Designing an antibody Fv against ribosomal protein uS19

This site on the bacterial small ribosomal subunit protein uS19 poses a problem of mixed chemistry. A loop bearing arginine and lysine lies beside a stretch that mixes acidic side chains with valine and tyrosine. A binder has to accommodate both charges and compensate the polar groups it takes out of water.

Target sequence: MARSLKKGPFADDHLLKKVDEAIAKNSRKPIKTWSRRSTIFPQFVGLTFLVHNGKIFNEVYVTDDMVGHKLGEFSPTRTYHGHGKDKAKK

Starting Fv: VH: EVQLVQSGAEVKKPGSSVKVSCKASGYTKTAFWLHWVRQAPGQGLEWIGEIRSDKDKTKYNQKFKDRATLTVDKSTSTAYMELSSLRSEDTAVYYCARIGTYPSVIIDYVWGQGTLVTVSS VL: DIQMTQSPSSVSASVGDRVTITCKASQSIDYIDAWYQQKPGKSPKLLIYKDKSLESGVPSRFSDSGSGTDFTLTISSLQPEDFATYFCQQIIYYPFTFGGGTKVEIK

Modelled complex:
Amino acid sequence: MARSLKKGPFADDHLLKKVDEAIAKNSRKPIKTWSRRSTIFPQFVGLTFLVHNGKIFNEVYVTDDMVGHKLGEFSPTRTYHGHGKDKAKK
Amino acid sequence: EVQLVQSGAEVKKPGSSVKVSCKASGYTKTAFWLHWVRQAPGQGLEWIGEIRSDKDKTKYNQKFKDRATLTVDKSTSTAYMELSSLRSEDTAVYYCARIGTYPSVIIDYVWGQGTLVTVSS
Amino acid sequence: DIQMTQSPSSVSASVGDRVTITCKASQSIDYIDAWYQQKPGKSPKLLIYKDKSLESGVPSRFSDSGSGTDFTLTISSLQPEDFATYFCQQIIYYPFTFGGGTKVEIK
Repeated sequence: MARSLKKGPFADDHLLKKVDEAIAKNSRKPIKTWSRRSTIFPQFVGLTFLVHNGKIFNEVYVTDDMVGHKLGEFSPTRTYHGHGKDKAKK
Repeated sequence: EVQLVQSGAEVKKPGSSVKVSCKASGYTKTAFWLHWVRQAPGQGLEWIGEIRSDKDKTKYNQKFKDRATLTVDKSTSTAYMELSSLRSEDTAVYYCARIGTYPSVIIDYVWGQGTLVTVSS
Repeated sequence: DIQMTQSPSSVSASVGDRVTITCKASQSIDYIDAWYQQKPGKSPKLLIYKDKSLESGVPSRFSDSGSGTDFTLTISSLQPEDFATYFCQQIIYYPFTFGGGTKVEIK
């Protein structure tokens, strides 16, 4: 089995362990994580993650089309729209 | 508030199929899991499966996977549960429900009113 | 599948009584996800969710306890509106399973 000369996609070991445990136990329990930088691997499909965005955990259900992206892409850290404007309207 | 409104009671013959609808009303701006659960007369609750409100992704109780089909029509905010090859033991009240868990910040436990399906000759 | 064995199946009680309902899981689970109250002709109503994470909106007379396989719902002083059937639920492992129910009746 040949290893790529480039670094492969990254995922934190502690996240992968949680994913392996969830799969082995047929667990539906959302996987809480701060690992925004981890790549979504094929075995993540069908699992639910609670991904921290700096303030709160956002629920991320992983589908086929999300494979190869990073978890953090689905739990944005910041929005321009509406945050300050919604308060100001009061 | 979010409400789940189900289709009316149905009487079916053995071997036929039933399709129960569940319409979400109120604000539902984020995707959620919708669950189907049934309750036979005088009995406990039995989970049939779940479907994502924004995608056609499902998970079934293995007991039902060959007979149950869950679908969603996003344009009408309506979910459907179809159960085929009906038998008398399928007589039950069928519920659609949102069932939330930790670590959801928002408590989101909402049940439809139930749909009685009676299977008799 | 995780079986949730609930006992007793029924109990006759008076207003003011202490009522204890147990659920036993066939395998170890982290917690009971929810306890539901159901009145005749009505859909289940959430009573308690997650015994160790978030406790809000639950009347103080209701409490739950337990871990592993053994879990308990307690009503410390039964009120007239508490006569109903109670179910435990787990959603940690597929398929989701419920206890068989405990009917709390007027003595």

All binding outcomes here rest on predicted structures, so both are computed rather than measured. Numbering runs sequentially along each chain. Binder residues are marked VH or VL, and unmarked ones belong to the target. The template is the best design so far.

At the start, VL CDR3 lies along the target's basic loop, with VH E50 paired to R28 and VL D30 to K29. VH W33 and VH R52 rest against Y61, while VH K55 and VH K57 reach the acids D65 and D64.

The variant VH P103G with VL S53N/I91N/I92F is predicted to bind less tightly than the template. Originally VH P103 contacts target P30 and L50, and VL I92 lies against K29 while pairing its backbone with R28. The variant has no reliable pose, so the loss cannot be traced to one swap.

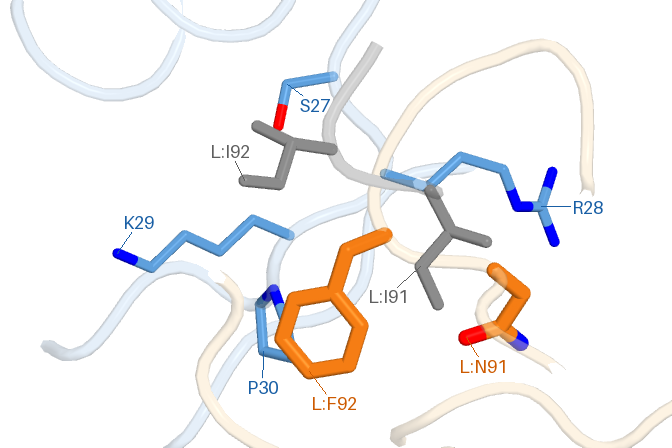
VL I92F/I91N near target S27, R28, K29 and P30, with old side chains gray, new ones orange and target residues blue. Dashes in these pictures mark polar contacts in a single prediction; the text goes by what most predictions agree on, which may be fewer bonds.

As a variant of the template, VL Y94R is a weaker predicted binder. The tyrosine covers target N26 and R28 and makes a main-chain hydrogen bond with N26. The new placement is uncertain, but trading a ring for a positive charge beside R28 plausibly costs packing and adds repulsion.

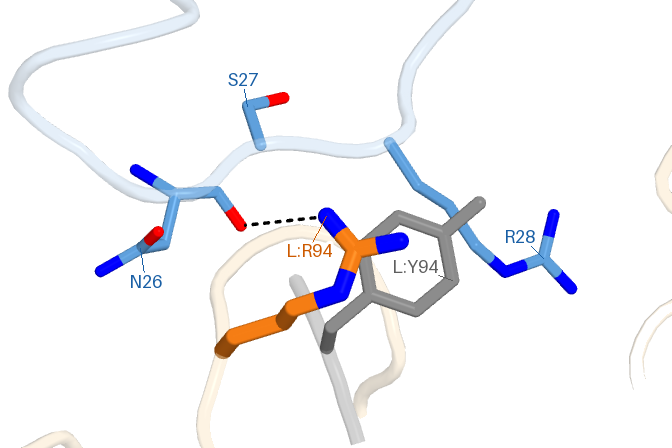
VL Y94R beside target N26, S27 and R28.

With VH K55Y/Y102W and VL D30Y/Y93W, computed target engagement is reduced. Aromatic rings replace the salt-bridge partners of target D65 and K29, and the ring against K25 and S27 grows. Lost charge pairing or added bulk could be responsible, though there is no dependable pose to tell them apart.

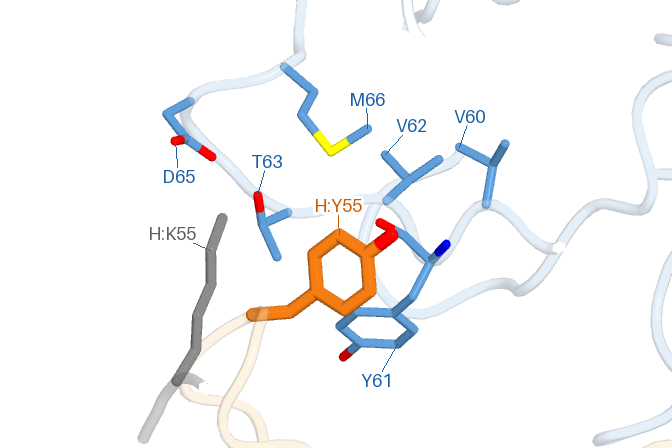
VH K55Y near target Y61, T63 and D65, with the variant laid onto the template's pose.

VL Y31H/I92L/F96Y is expected to bind less tightly than the template. VL Y31 has no lasting contact, whereas VL I92 meets target K29 and VL F96 meets R28. Those two swaps only move a branch and add a hydroxyl, yet the complex is not modelled with confidence, and the cause stays open.

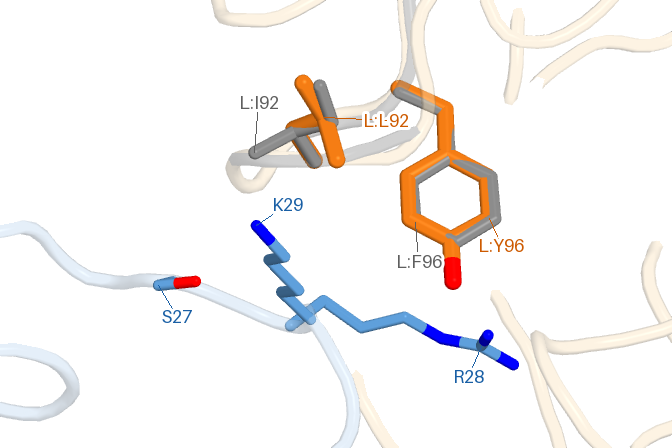
VL I92L/F96Y near target S27, R28 and K29, superposed on the template's pose.

VH T101D with VL D30N is a weaker binder in the prediction. One swap places an acid where threonine only grazes target R28 and P30, and the other neutralizes the partner of K29. The pose is unresolved, but the new acid may fail to repay the lost salt bridge.

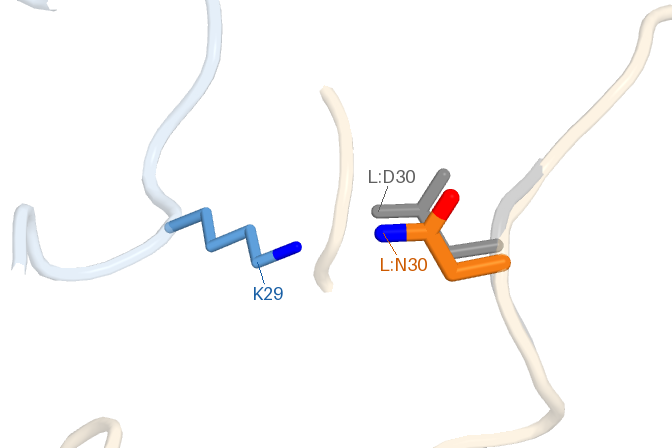
VL D30N and target K29, superposed on the template's pose.

For VH Y102I, predicted engagement is comparable to the template. The tyrosine only brushes target P30, which suggests there is little to lose, although the isoleucine cannot be placed reliably. The starting design remains the template.

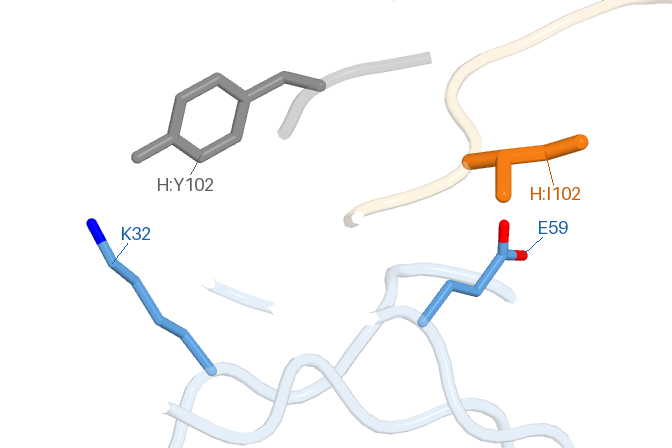
VH Y102I near target K32 and E59, superposed on the template's pose.

VH K55S with VL I92D is predicted to bind more tightly, and becomes the template. VH S55 gives up the lysine's contact with target T63 and its salt bridge to D65. VL D92 keeps the backbone bond to R28 and still lies against K29. The Fv shifts, bringing VH Y102 onto L50 and taking VH P103 off P30. An acid probably suits this basic loop, but no new salt bridge appears and neither swap is tested alone.

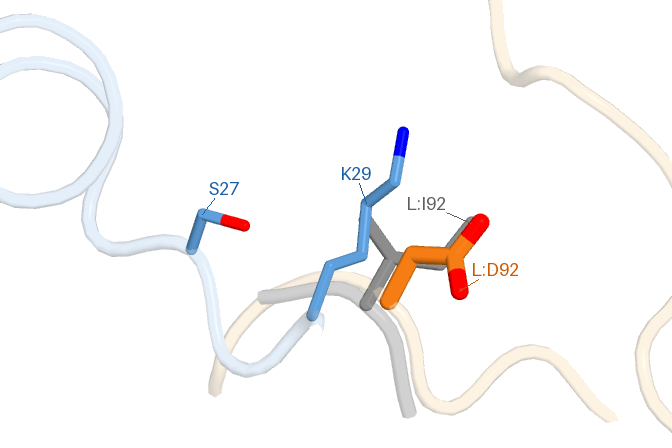
VL I92D beside target S27 and K29.

As a variant of this template, VH I99Q is a far stronger predicted binder and is carried forward. Isoleucine makes no consistent contact, while glutamine hydrogen-bonds to target R28. An amide oxygen is a good acceptor for arginine's guanidinium group, which likely explains part of the gain. The pose also adjusts, with VH K57 regaining its salt bridge to D64 and a backbone hydrogen bond forming between VH Y102 and E59.

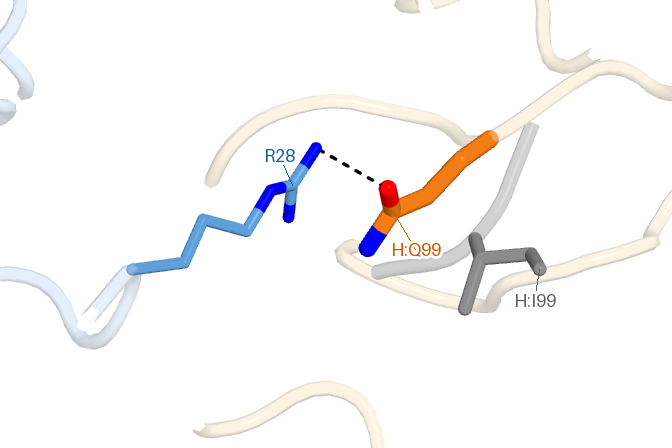
VH I99Q and target R28.

With VH A31S and VL I91A/F96V, computed engagement improves, and all three swaps join the template. VL A91 settles against target R28, which the isoleucine hardly reached. VL V96 keeps only a glancing contact with R28, VH W33 no longer rests on it, and VH S31 stays out of steady contact. Smaller side chains may let the arginine seat better, though the credit belongs to the set.

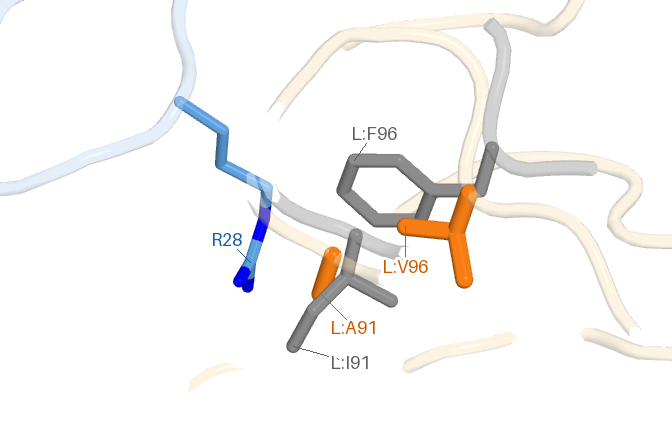
VL I91A/F96V around target R28.

VH W33L/K57I with VL D92H is expected to bind less tightly than the template. VH L33 loses the tryptophan's hold on target Y61, and VH I57 exchanges the D64 salt bridge for packing across G46, Y61 and T63. VL H92 retains the backbone bond to R28 but drops the one the aspartate now makes to K29. VL Y93 also lets go of K29. Together these losses seem to outweigh the new contacts, including VL V96 against R28.

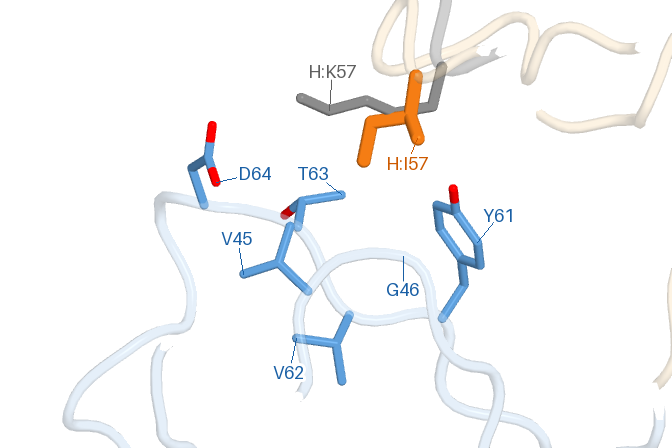
VH K57I among target G46, Y61, T63 and D64.

Taken alone, VH R52Y is a weaker predicted binder. The arginine lies on target Y61 and forms a salt bridge with E59. Tyrosine keeps Y61 and adds T63, but the pose moves and both the salt bridge and the backbone bond between VH Y102 and E59 disappear. With these neighbors, the extra packing apparently does not cover the cost.

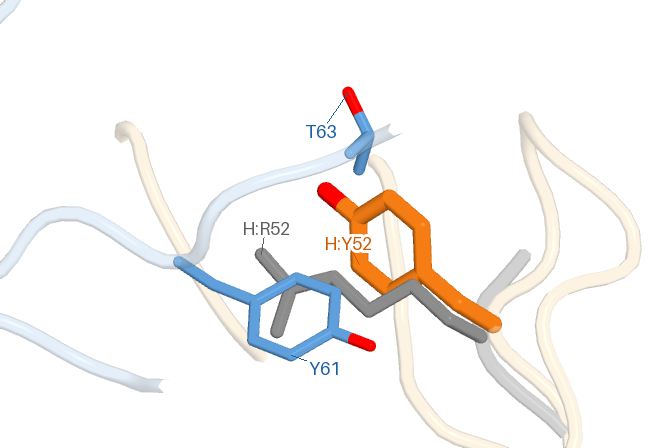
VH R52Y near target Y61 and T63, with the old binder laid onto the new pose.

For VH E50Y/K57N/P103T, modelled engagement is reduced. VH Y50 and VH N57 both hydrogen-bond to target Y61, VH T103 meets E59, and VH Y102 gains P30 and T48. However, the salt bridges to R28 and D64 are gone, and VL A91 no longer sits against R28. Scattered new contacts appear to be a poor exchange for these.

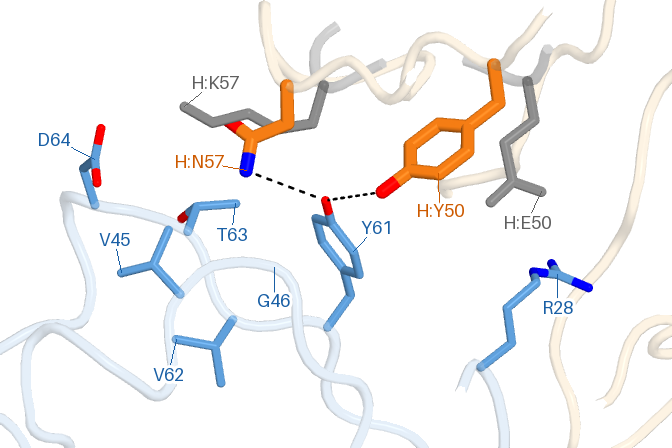
VH E50Y/K57N near target R28, Y61 and D64.

VH P103Q with VL A91Y/Y94E/V96W is predicted to bind far less tightly than the template. Large rings replace two small residues beside target R28, and VL Y94 loses the ring that spans N26, S27 and R28. Crowding and lost loop coverage are reasonable guesses, with no trustworthy pose to confirm them.

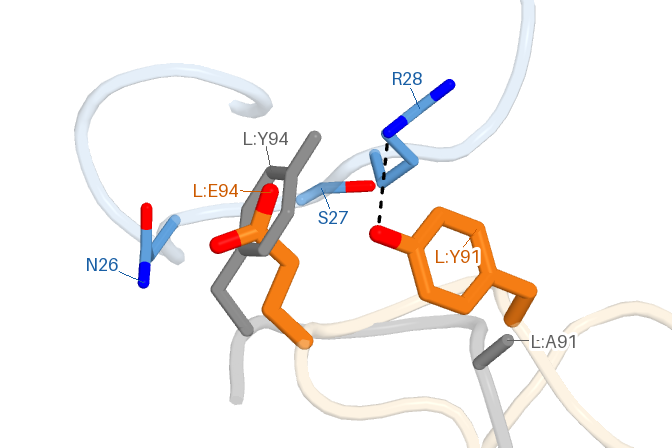
VL A91Y/Y94E beside target N26, S27 and R28.

As a variant of the template, VH R52L is a far weaker predicted binder. Leucine touches target T63 but holds neither E59 nor Y61. In the shifted pose, VH K57 leaves Y61 and D64, VH Y102 loses its bond to E59, and VH D54 approaches the like charge of D65. VH W33 gains G46 and VH S55 gains D64, evidently to little effect. Arginine and tyrosine both offer Y61 a flat group, which may be why leucine fares worst of the three.

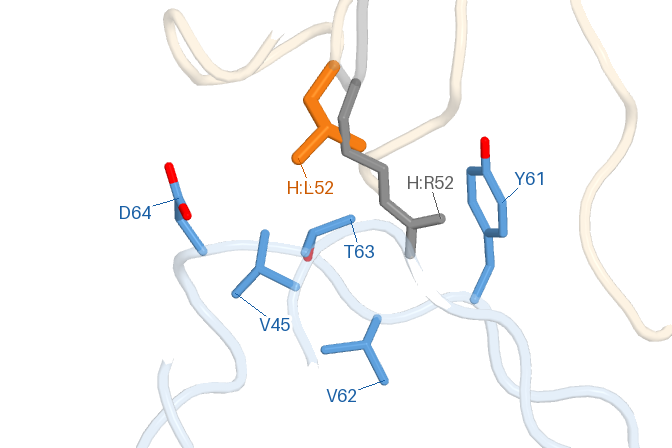
VH R52L near target Y61, T63 and D64, with the old binder laid onto the new pose.

With VH W33L/R52Y/K57I/T101L, predicted engagement improves, and the swaps are kept. VH L33, VH Y52 and VH L101 gather around target Y61, whereas VH T101 had rested on E59. VH Y52 also meets T63, and VH I57 covers V45 and T63. The pose shifts and VL D30 closes against K29, while the salt bridges to E59 and D64 and the backbone bond of VH Y102 are lost. A continuous nonpolar patch seems to replace the charge pairs. Three of these swaps appeared in losing variants, so context matters. VH L101 may complete the patch, but no variant isolates it.

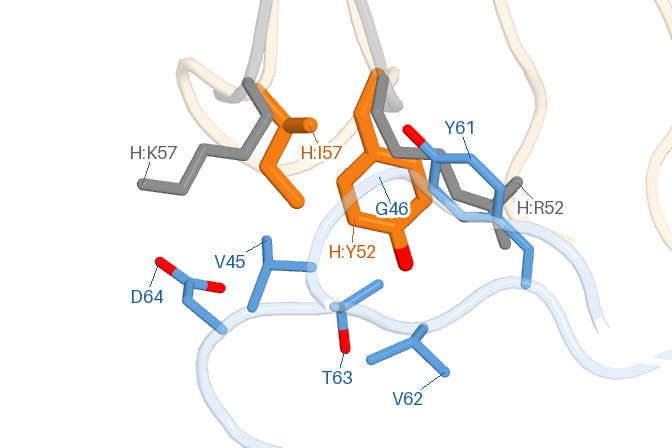
VH R52Y/K57I near target V45, Y61, T63 and D64, with the old binder laid onto the new pose.

This variant is the best design overall, with a confidently modelled interface and far better predicted binding than the start. It carries VH A31S/W33L/R52Y/K55S/K57I/I99Q/T101L and VL I91A/I92D/F96V.

Final Fv: VH: EVQLVQSGAEVKKPGSSVKVSCKASGYTKTSFLLHWVRQAPGQGLEWIGEIYSDSDITKYNQKFKDRATLTVDKSTSTAYMELSSLRSEDTAVYYCARQGLYPSVIIDYVWGQGTLVTVSS VL: DIQMTQSPSSVSASVGDRVTITCKASQSIDYIDAWYQQKPGKSPKLLIYKDKSLESGVPSRFSDSGSGTDFTLTISSLQPEDFATYFCQQADYYPVTFGGGTKVEIK

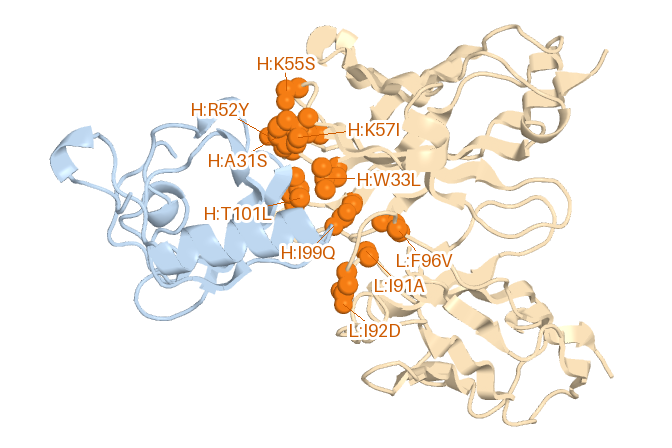
The whole final complex, with the target pale blue, the binder pale orange and side chains that differ from the start as orange spheres.

The predictions favor a binder that surrounds target R28 with polar partners: an acid at VH 50 and hydrogen-bonding side chains at VH 35 and VH 99, where glutamine gives the clearest single gain. Small residues at VL 91 and VL 96 accompany them. Along the basic loop, they favor backbone pairing through VL 92 and VL 94, tyrosines at VL 93 and VL 94, and aspartates at VL 30 and VL 92 near K29. Over target Y61, V45 and T63, they favor nonpolar and aromatic side chains introduced together at VH 33, 52, 57 and 101.

They disfavor a charged residue at VL 94 and removal of VH R52 without changes around it. Variants that put bulky rings beside R28, or strip R28 or K29 of its acidic partner, are also predicted to bind less well, though that evidence comes from combined swaps.